Minibinder edits against a lipocalin-like protein

The target is a lipocalin-like domain-containing protein from Alphaproteobacteria.

Target sequence: MPDENQPESPVIGTWKLQSYVREVIATGRRYNQFGDQPNGYLGYAPDGRMYAIFVRNDRVAPRDVVPTEEEGAQLIGTMLAYAGTYTLFDKKVIHHIDISWNEGWTGTDQTRFFELDGDTLTITTATYKSYLDGEEGRSILVWKKVR

Starting binder sequence: MSKFDRAIDLLIRSARNGDEAAHAEYIALFPELSESERNQFGFVPFASPDPDKLVIVVEFLGSPVRVEMTADALREQLRASLAIDEAKRRERAQ

Predicted structure:
Amino acid sequence: MPDENQPESPVIGTWKLQSYVREVIATGRRYNQFGDQPNGYLGYAPDGRMYAIFVRNDRVAPRDVVPTEEEGAQLIGTMLAYAGTYTLFDKKVIHHIDISWNEGWTGTDQTRFFELDGDTLTITTATYKSYLDGEEGRSILVWKKVR
Amino acid sequence: MSKFDRAIDLLIRSARNGDEAAHAEYIALFPELSESERNQFGFVPFASPDPDKLVIVVEFLGSPVRVEMTADALREQLRASLAIDEAKRRERAQ
């Protein structure tokens, strides 16, 4: 639990996703990972809990109560949802994930780097070798404060 | 055949057959697509042990998520997703 005498970080609050891109390090080329106008929220609470839920804006509801195999694949492949606790540093935050839509993430710690500029929060991942093209890249997510 | 449909066909052919020429043609074609069209290609298909299916890898914050679907389902999904994206763009332009 955070020390009650520490000032609350301006990161605490609810943030609305504005964009989610992958950037290739060598070229600076950017790709929209969740299409144009992705939908999502990120919350950091004073009690030390966080959540992230975001989806592509082109999702289609299943045709019936029980989704087909293909509908299920499309739905799991167009969203990201997890929650946990967080440890906040000056320019980075560590997400200690304890629930996730992708069970491979449950129990992991994931580092995010961030910059605040007024009501705009920019979150960047560590670099990674992308499965999409084998190039080294990073994810850049831009958020706008809701409250 | 639109450039978008051709891009889908090239990518599927590359995945199923290891067709290096198809892959090279897809790479050359990709910058000619519109932004809405390019947005639909945030995945890599691979051959599946099931010959009727593809393994589709999407990447979230550097981590892969694997799903399986038929080539026809993938085509339908990509066309539907593009149509939704384009409709939303038209709404903003008004």

All structures and outcomes here are computed rather than measured, with each effect judged from a prediction of the interface.

1. Q: Binder E59, on strand 2, hydrogen-bonds to target S130 and the Y131 backbone, lies against Y128 and L132, and bonds through its own backbone to Q33. What does E59->H do? A: The candidate is predicted to bind much more weakly, so the starting sequence remains the working design. No reliable pose emerges, leaving the new contacts unknown. A bulky, mostly neutral ring probably cannot replace the carboxylate as a hydrogen-bond acceptor here.

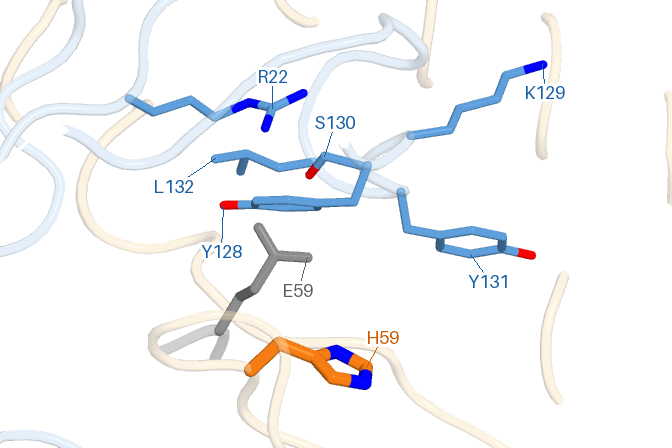
E59->H near target Y128, S130, Y131 and L132, with the old side chain gray, the new one orange and target residues blue. Here and below, any dashes link polar atoms that lie close in one sampled model; some don't hold up in repeat predictions, and the text doesn't count them.

2. Q: Binder F60, also on strand 2, nestles among target F34, G77, T78, L80 and W101. How does F60->K fare? A: Predicted affinity falls sharply, and the edit is dropped. The binder cannot be placed with confidence. The likely cause is the cost of burying a charged amine in a largely hydrophobic pocket.

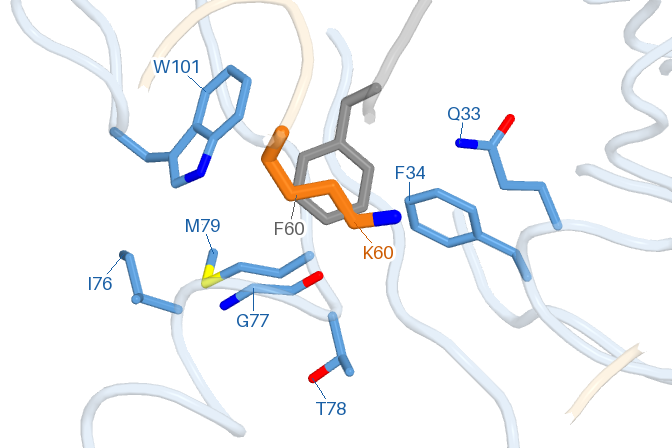
F60->K with target F34, G77, T78 and W101.

3. Q: E59->D shortens the binder side chain that reaches target Y128, S130, Y131 and L132, while keeping its charge. What follows? A: Predicted affinity is lower, and E59 stays. Aspartate still hydrogen-bonds to target S130 and the Y131 backbone, but loses Y128, L132 and the backbone bond to Q33. Binder R92 also loses its salt bridge to target D36. Glutamate's reach appears to matter along with its charge.

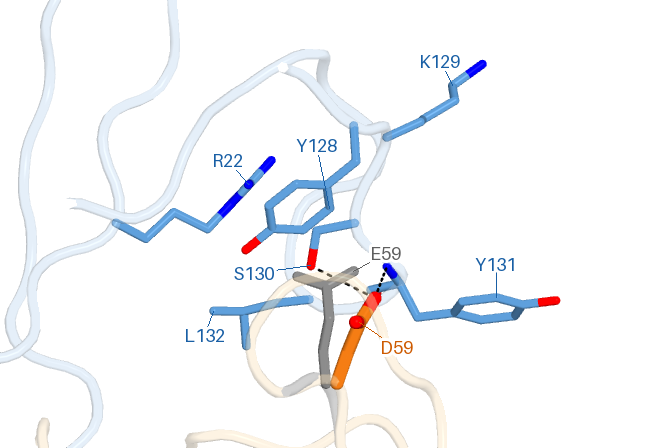
E59->D beside target Y128, S130, Y131 and L132.

4. Q: What happens when F60->S replaces the binder ring lying among target F34, L80 and W101 with a small polar group? A: The edit is predicted to destabilize the complex and is not kept. Serine touches target F34 and hydrogen-bonds to the G77 and M79 backbones, but no longer reaches L80 or W101. These bonds, and others gained elsewhere, apparently do not repay the lost hydrophobic packing.

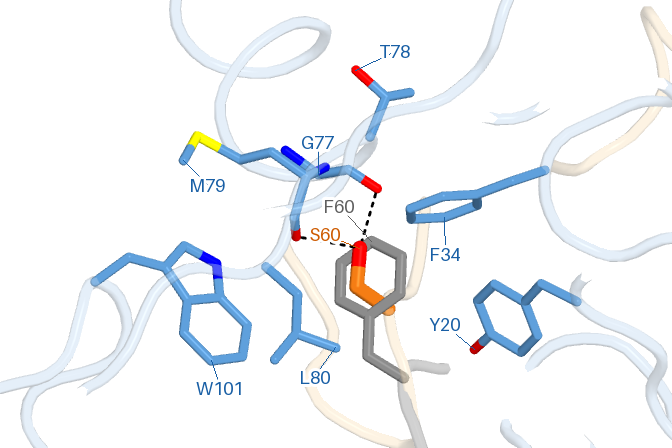
F60->S with target F34, G77, M79, L80 and W101.

5. Q: Binder V44, on strand 1, rests against target L132. Does V44->A make a difference? A: Predicted affinity is about the same, and the working design keeps valine. Alanine still reaches target L132, which suggests that valine's extra bulk adds little to this contact.

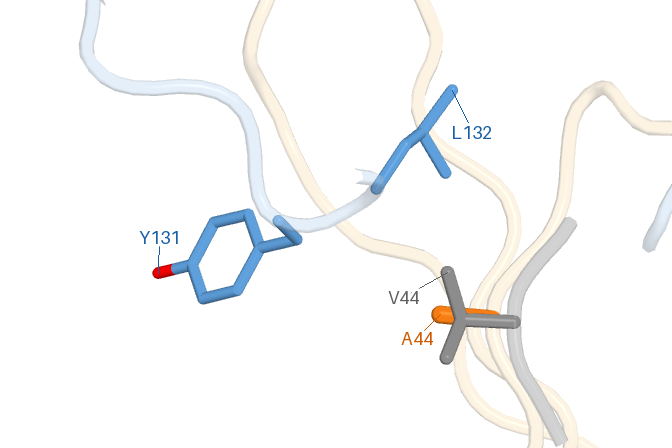
V44->A next to target Y131 and L132.

6. Q: F60->I puts a branched aliphatic side chain where the binder's ring meets target F34, G77, T78, L80 and W101. What is the result? A: The candidate is predicted to bind more tightly and becomes the working design. Isoleucine retains target F34, L80 and W101. Binder L61 now reaches target F54, binder V65 meets target I76, and binder E76 forms a salt bridge with target R63. A smaller hydrophobic group may fill the pocket while letting its neighbours settle closer.

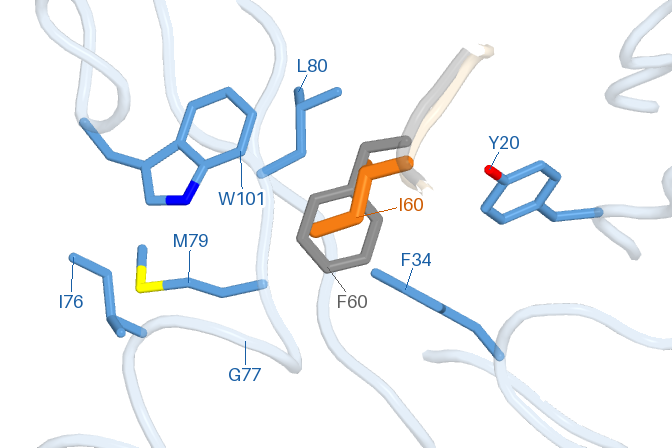
F60->I among target Y20, F34, L80 and W101.

7. Q: Binder E35, on helix 3, hydrogen-bonds to target N32 and sits near the similarly charged D36. What comes of E35->D? A: Predicted affinity hardly moves, so E35 stays. Aspartate makes no consistent target contact. Losing a hydrogen bond may be offset by escaping repulsion, or the position may simply contribute little.

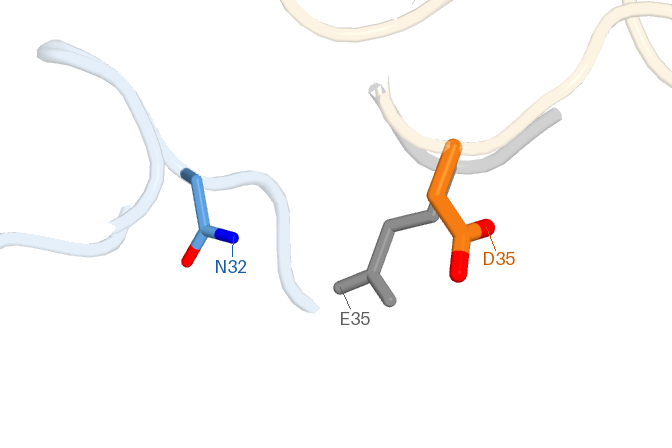
E35->D near target N32.

8. Q: Binder I60 contacts target F34, L80 and W101. How does the complex respond to I60->Q? A: The edit is predicted to destabilize it greatly, and isoleucine is retained. Glutamine touches target F34 and L80 and hydrogen-bonds to the G77 backbone, but leaves W101. Binder L61 and V65 also lose their contacts with target F54 and I76, respectively. As with serine, a polar bond seems a poor exchange for a hydrophobic fit.

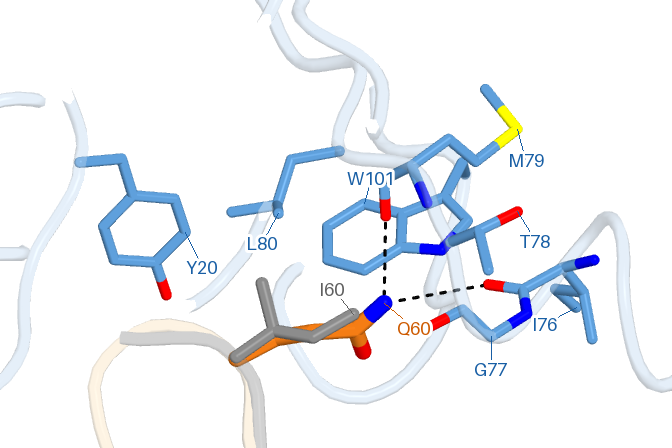
I60->Q with target I76, G77, L80 and W101.

9. Q: Binder E68, on strand 3, only grazes target A73. What does E68->V do? A: Predicted affinity rises, and the edit joins I60 in the working design. Valine is just as marginal a contact, and the salt bridges from binder K53 and E76 to target E69 and R63 disappear. The contacts do not explain the gain. Valine's preference for strands is one possible contribution.

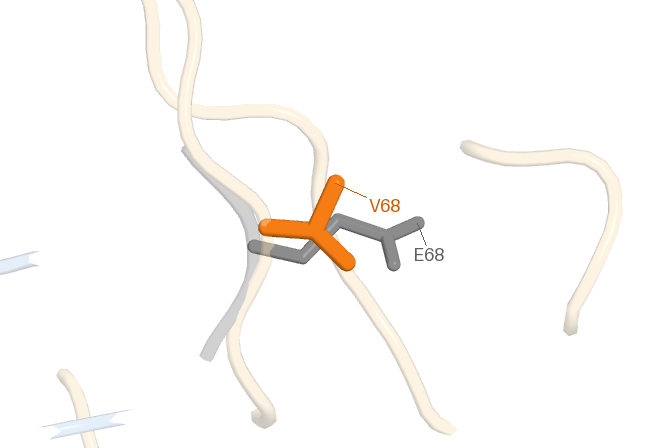
E68->V on the binder, with no target residue close enough to draw.

10. Q: Binder A73, on helix 4, lies against target E70. What is the effect of A73->Y? A: The candidate is predicted to bind about as tightly as the working design, which keeps alanine. Tyrosine touches target E70 and Q74, and binder T70 gains hydrogen bonds to target E70. However, binder V58 leaves target G77 and binder E59 loses its backbone bond to target Q33, so gains and losses may cancel.

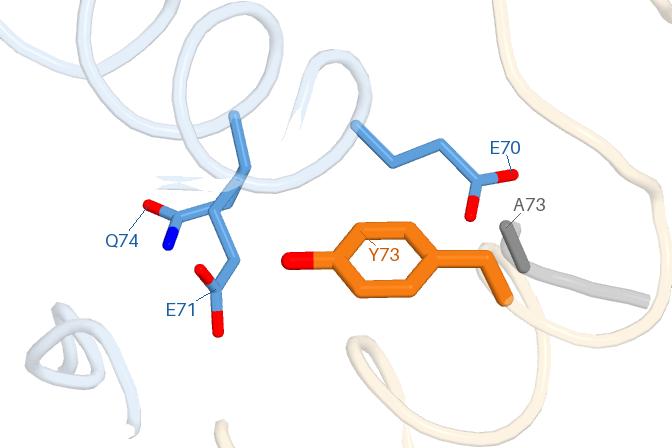
A73->Y beside target E70, E71 and Q74.

11. Q: Binder Q40, on helix 3, hydrogen-bonds to target R56. What happens with the shorter amide of Q40->N? A: Predicted affinity is essentially unchanged, and Q40 remains. Asparagine only brushes target R56 and D58, while binder V44 shifts from target L132 to Y131. The original hydrogen bond seems to be worth little, perhaps because water can replace it.

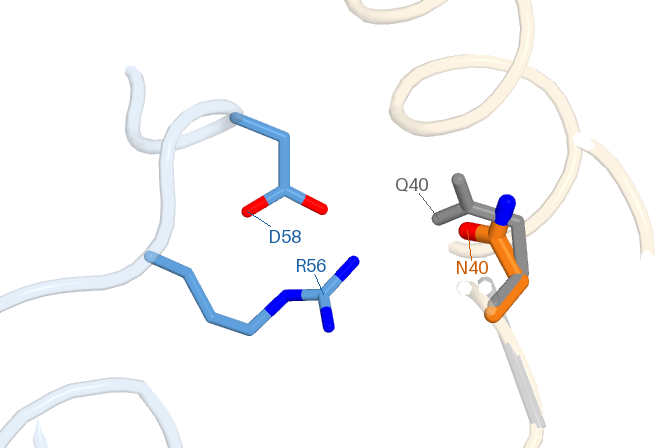
Q40->N with target R56 and D58.

12. Q: Binder G62, in the loop between strands 2 and 3, makes only glancing contact with target Y128, Y131 and S139. How does G62->K turn out? A: Predicted affinity is far lower, and glycine stays. There is no trustworthy pose from which to read contacts. A long, charged side chain may find no room here, or the turn may need backbone angles that glycine adopts most easily.

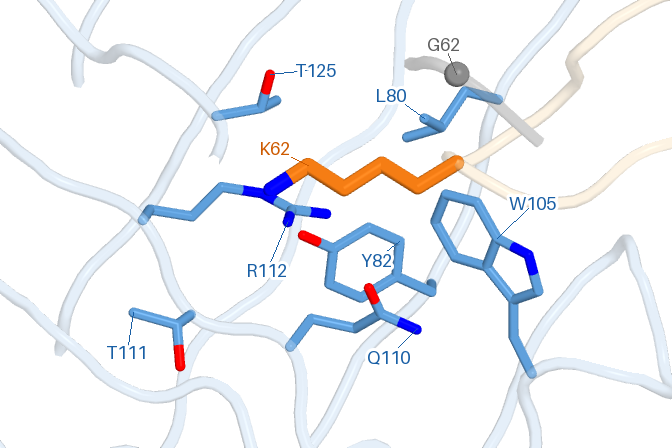
G62->K laid onto the working design's pose, near target L80, W105, R112 and T125.

13. Q: I60->H offers an imidazole ring to target F34, L80 and W101, the partners of the binder's isoleucine. What follows? A: This candidate is predicted to bind far more weakly and is set aside. Histidine touches target F34 and W101 and hydrogen-bonds to the M79 backbone, but loses L80. Since the pocket accommodates phenylalanine, polarity is a likelier problem than the ring's size.

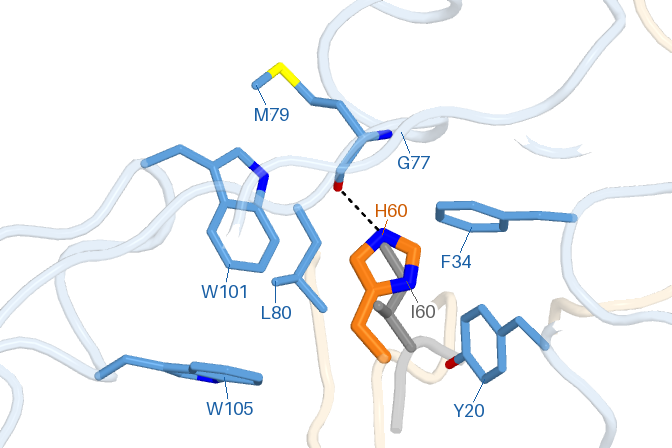
I60->H among target F34, M79, L80 and W101.

14. Q: Binder N39, on helix 3, touches target G35 and hydrogen-bonds through its backbone to target R56. What does N39->D bring? A: The edit is predicted to stabilize the complex and is carried forward with I60 and V68. Aspartate keeps those contacts and also lies against target N32, hydrogen-bonding to it. The carboxylate may be a better partner for that amide, even with acidic target D36 nearby.

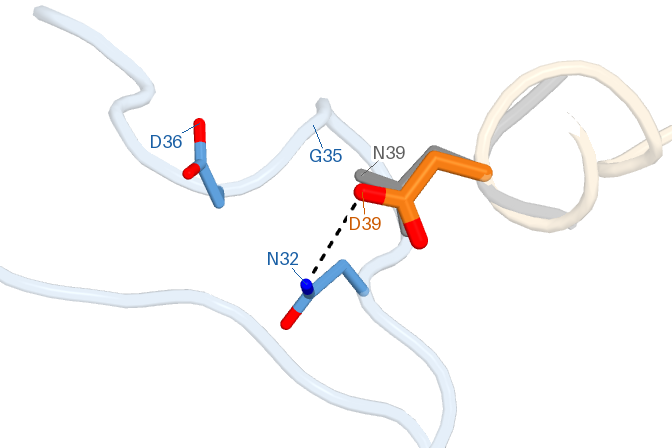
N39->D next to target N32, G35 and D36.

15. Q: Binder V58, on strand 2, sits against target G77. How does V58->R fare? A: Predicted affinity is higher, and R58 enters the working design. Arginine keeps the contact with target G77 but approaches target R56, a like charge. Farther off, binder K88 trades its hydrogen bond to target N57 for packing and gains a backbone bond to target Q37. The local contacts do not explain the gain, though this distant adjustment may contribute.

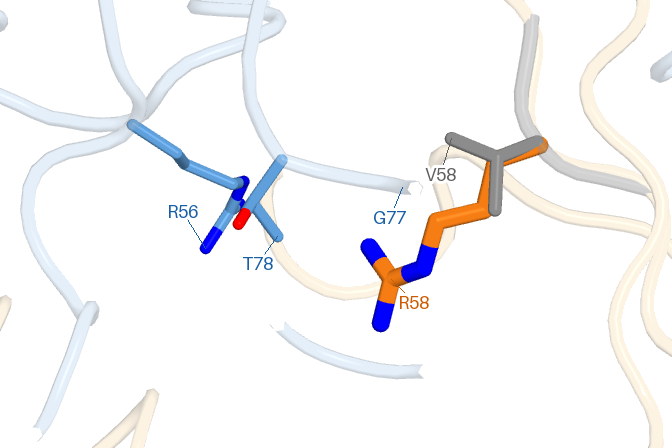
V58->R with target R56, G77 and T78.

16. Q: Binder R89, on helix 4, leans on target D36. What is the effect of R89->N? A: Predicted affinity falls steeply, so arginine is kept. Asparagine hydrogen-bonds to target D36, but binder K88 loses its contacts with target Q37 and N57, and binder Q77 its bond to the target E70 backbone. A long, positive side chain beside the acid may help seat the whole helix.

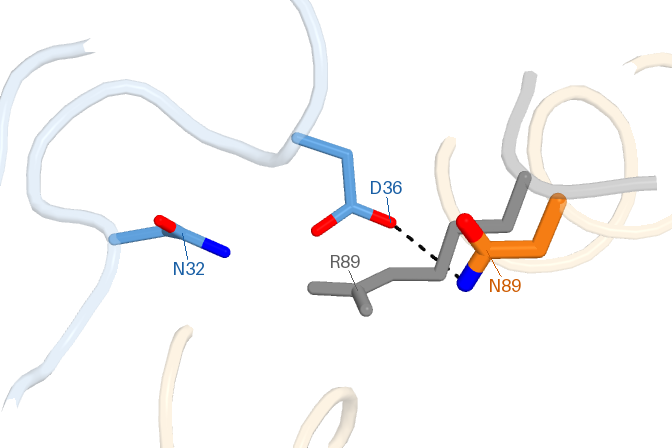
R89->N near target N32 and D36.

17. Q: Binder F43, on strand 1, scarcely reaches target L132. What does F43->N do? A: It is predicted to destabilize the complex severely, and the working design is unchanged. Asparagine's contact is equally faint, and the small shifts elsewhere do not account for the loss. Phenylalanine may instead support the binder's own fold.

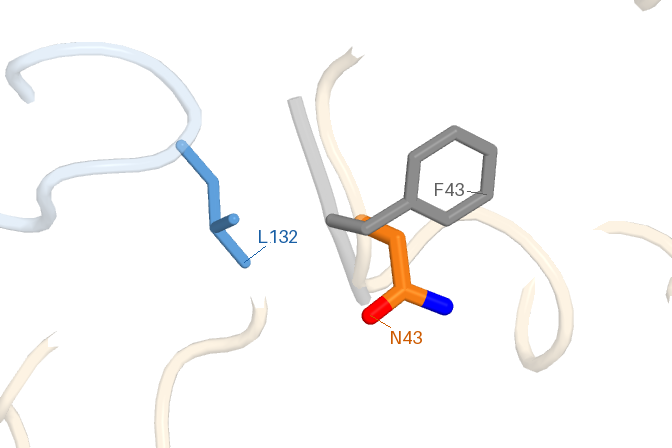
F43->N beside target L132.

The best design overall carries N39->D/V58->R/F60->I/E68->V and is predicted to bind much more tightly than the starting binder, with a confidently modelled interface.

Final binder sequence: MSKFDRAIDLLIRSARNGDEAAHAEYIALFPELSESERDQFGFVPFASPDPDKLVIVREILGSPVRVVMTADALREQLRASLAIDEAKRRERAQ

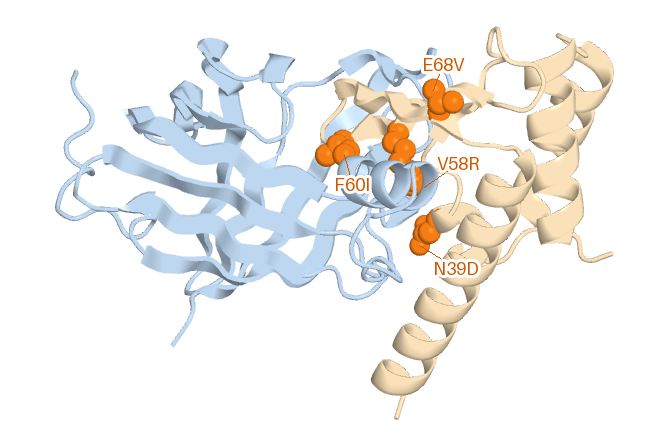
The whole final complex, with the target pale blue, the binder pale orange and side chains that differ from the start as orange spheres.

The predictions favor an interface centred on binder positions 59 to 62. Glutamate suits position 59, where it reaches target S130 and the Y131 backbone. Position 60 calls for a hydrophobic side chain against target F34, L80 and W101, with isoleucine the best of those tried. Binder L61, never edited, lies among target Y20, F54, L80, W105, T125 and L141, and glycine is strongly preferred to lysine at binder position 62.

Around this core, the predictions favor binder D39 facing target N32 and binder R89 beside target D36. They also favor binder F43, R58 and V68, for reasons the contacts leave unclear. Binder positions 35, 40, 44 and 73 are indifferent to the edits tried. The changes to avoid are polar or charged side chains at 60, even those that add hydrogen bonds, a shorter acid or histidine at 59, lysine at 62, and asparagine at 43 or 89.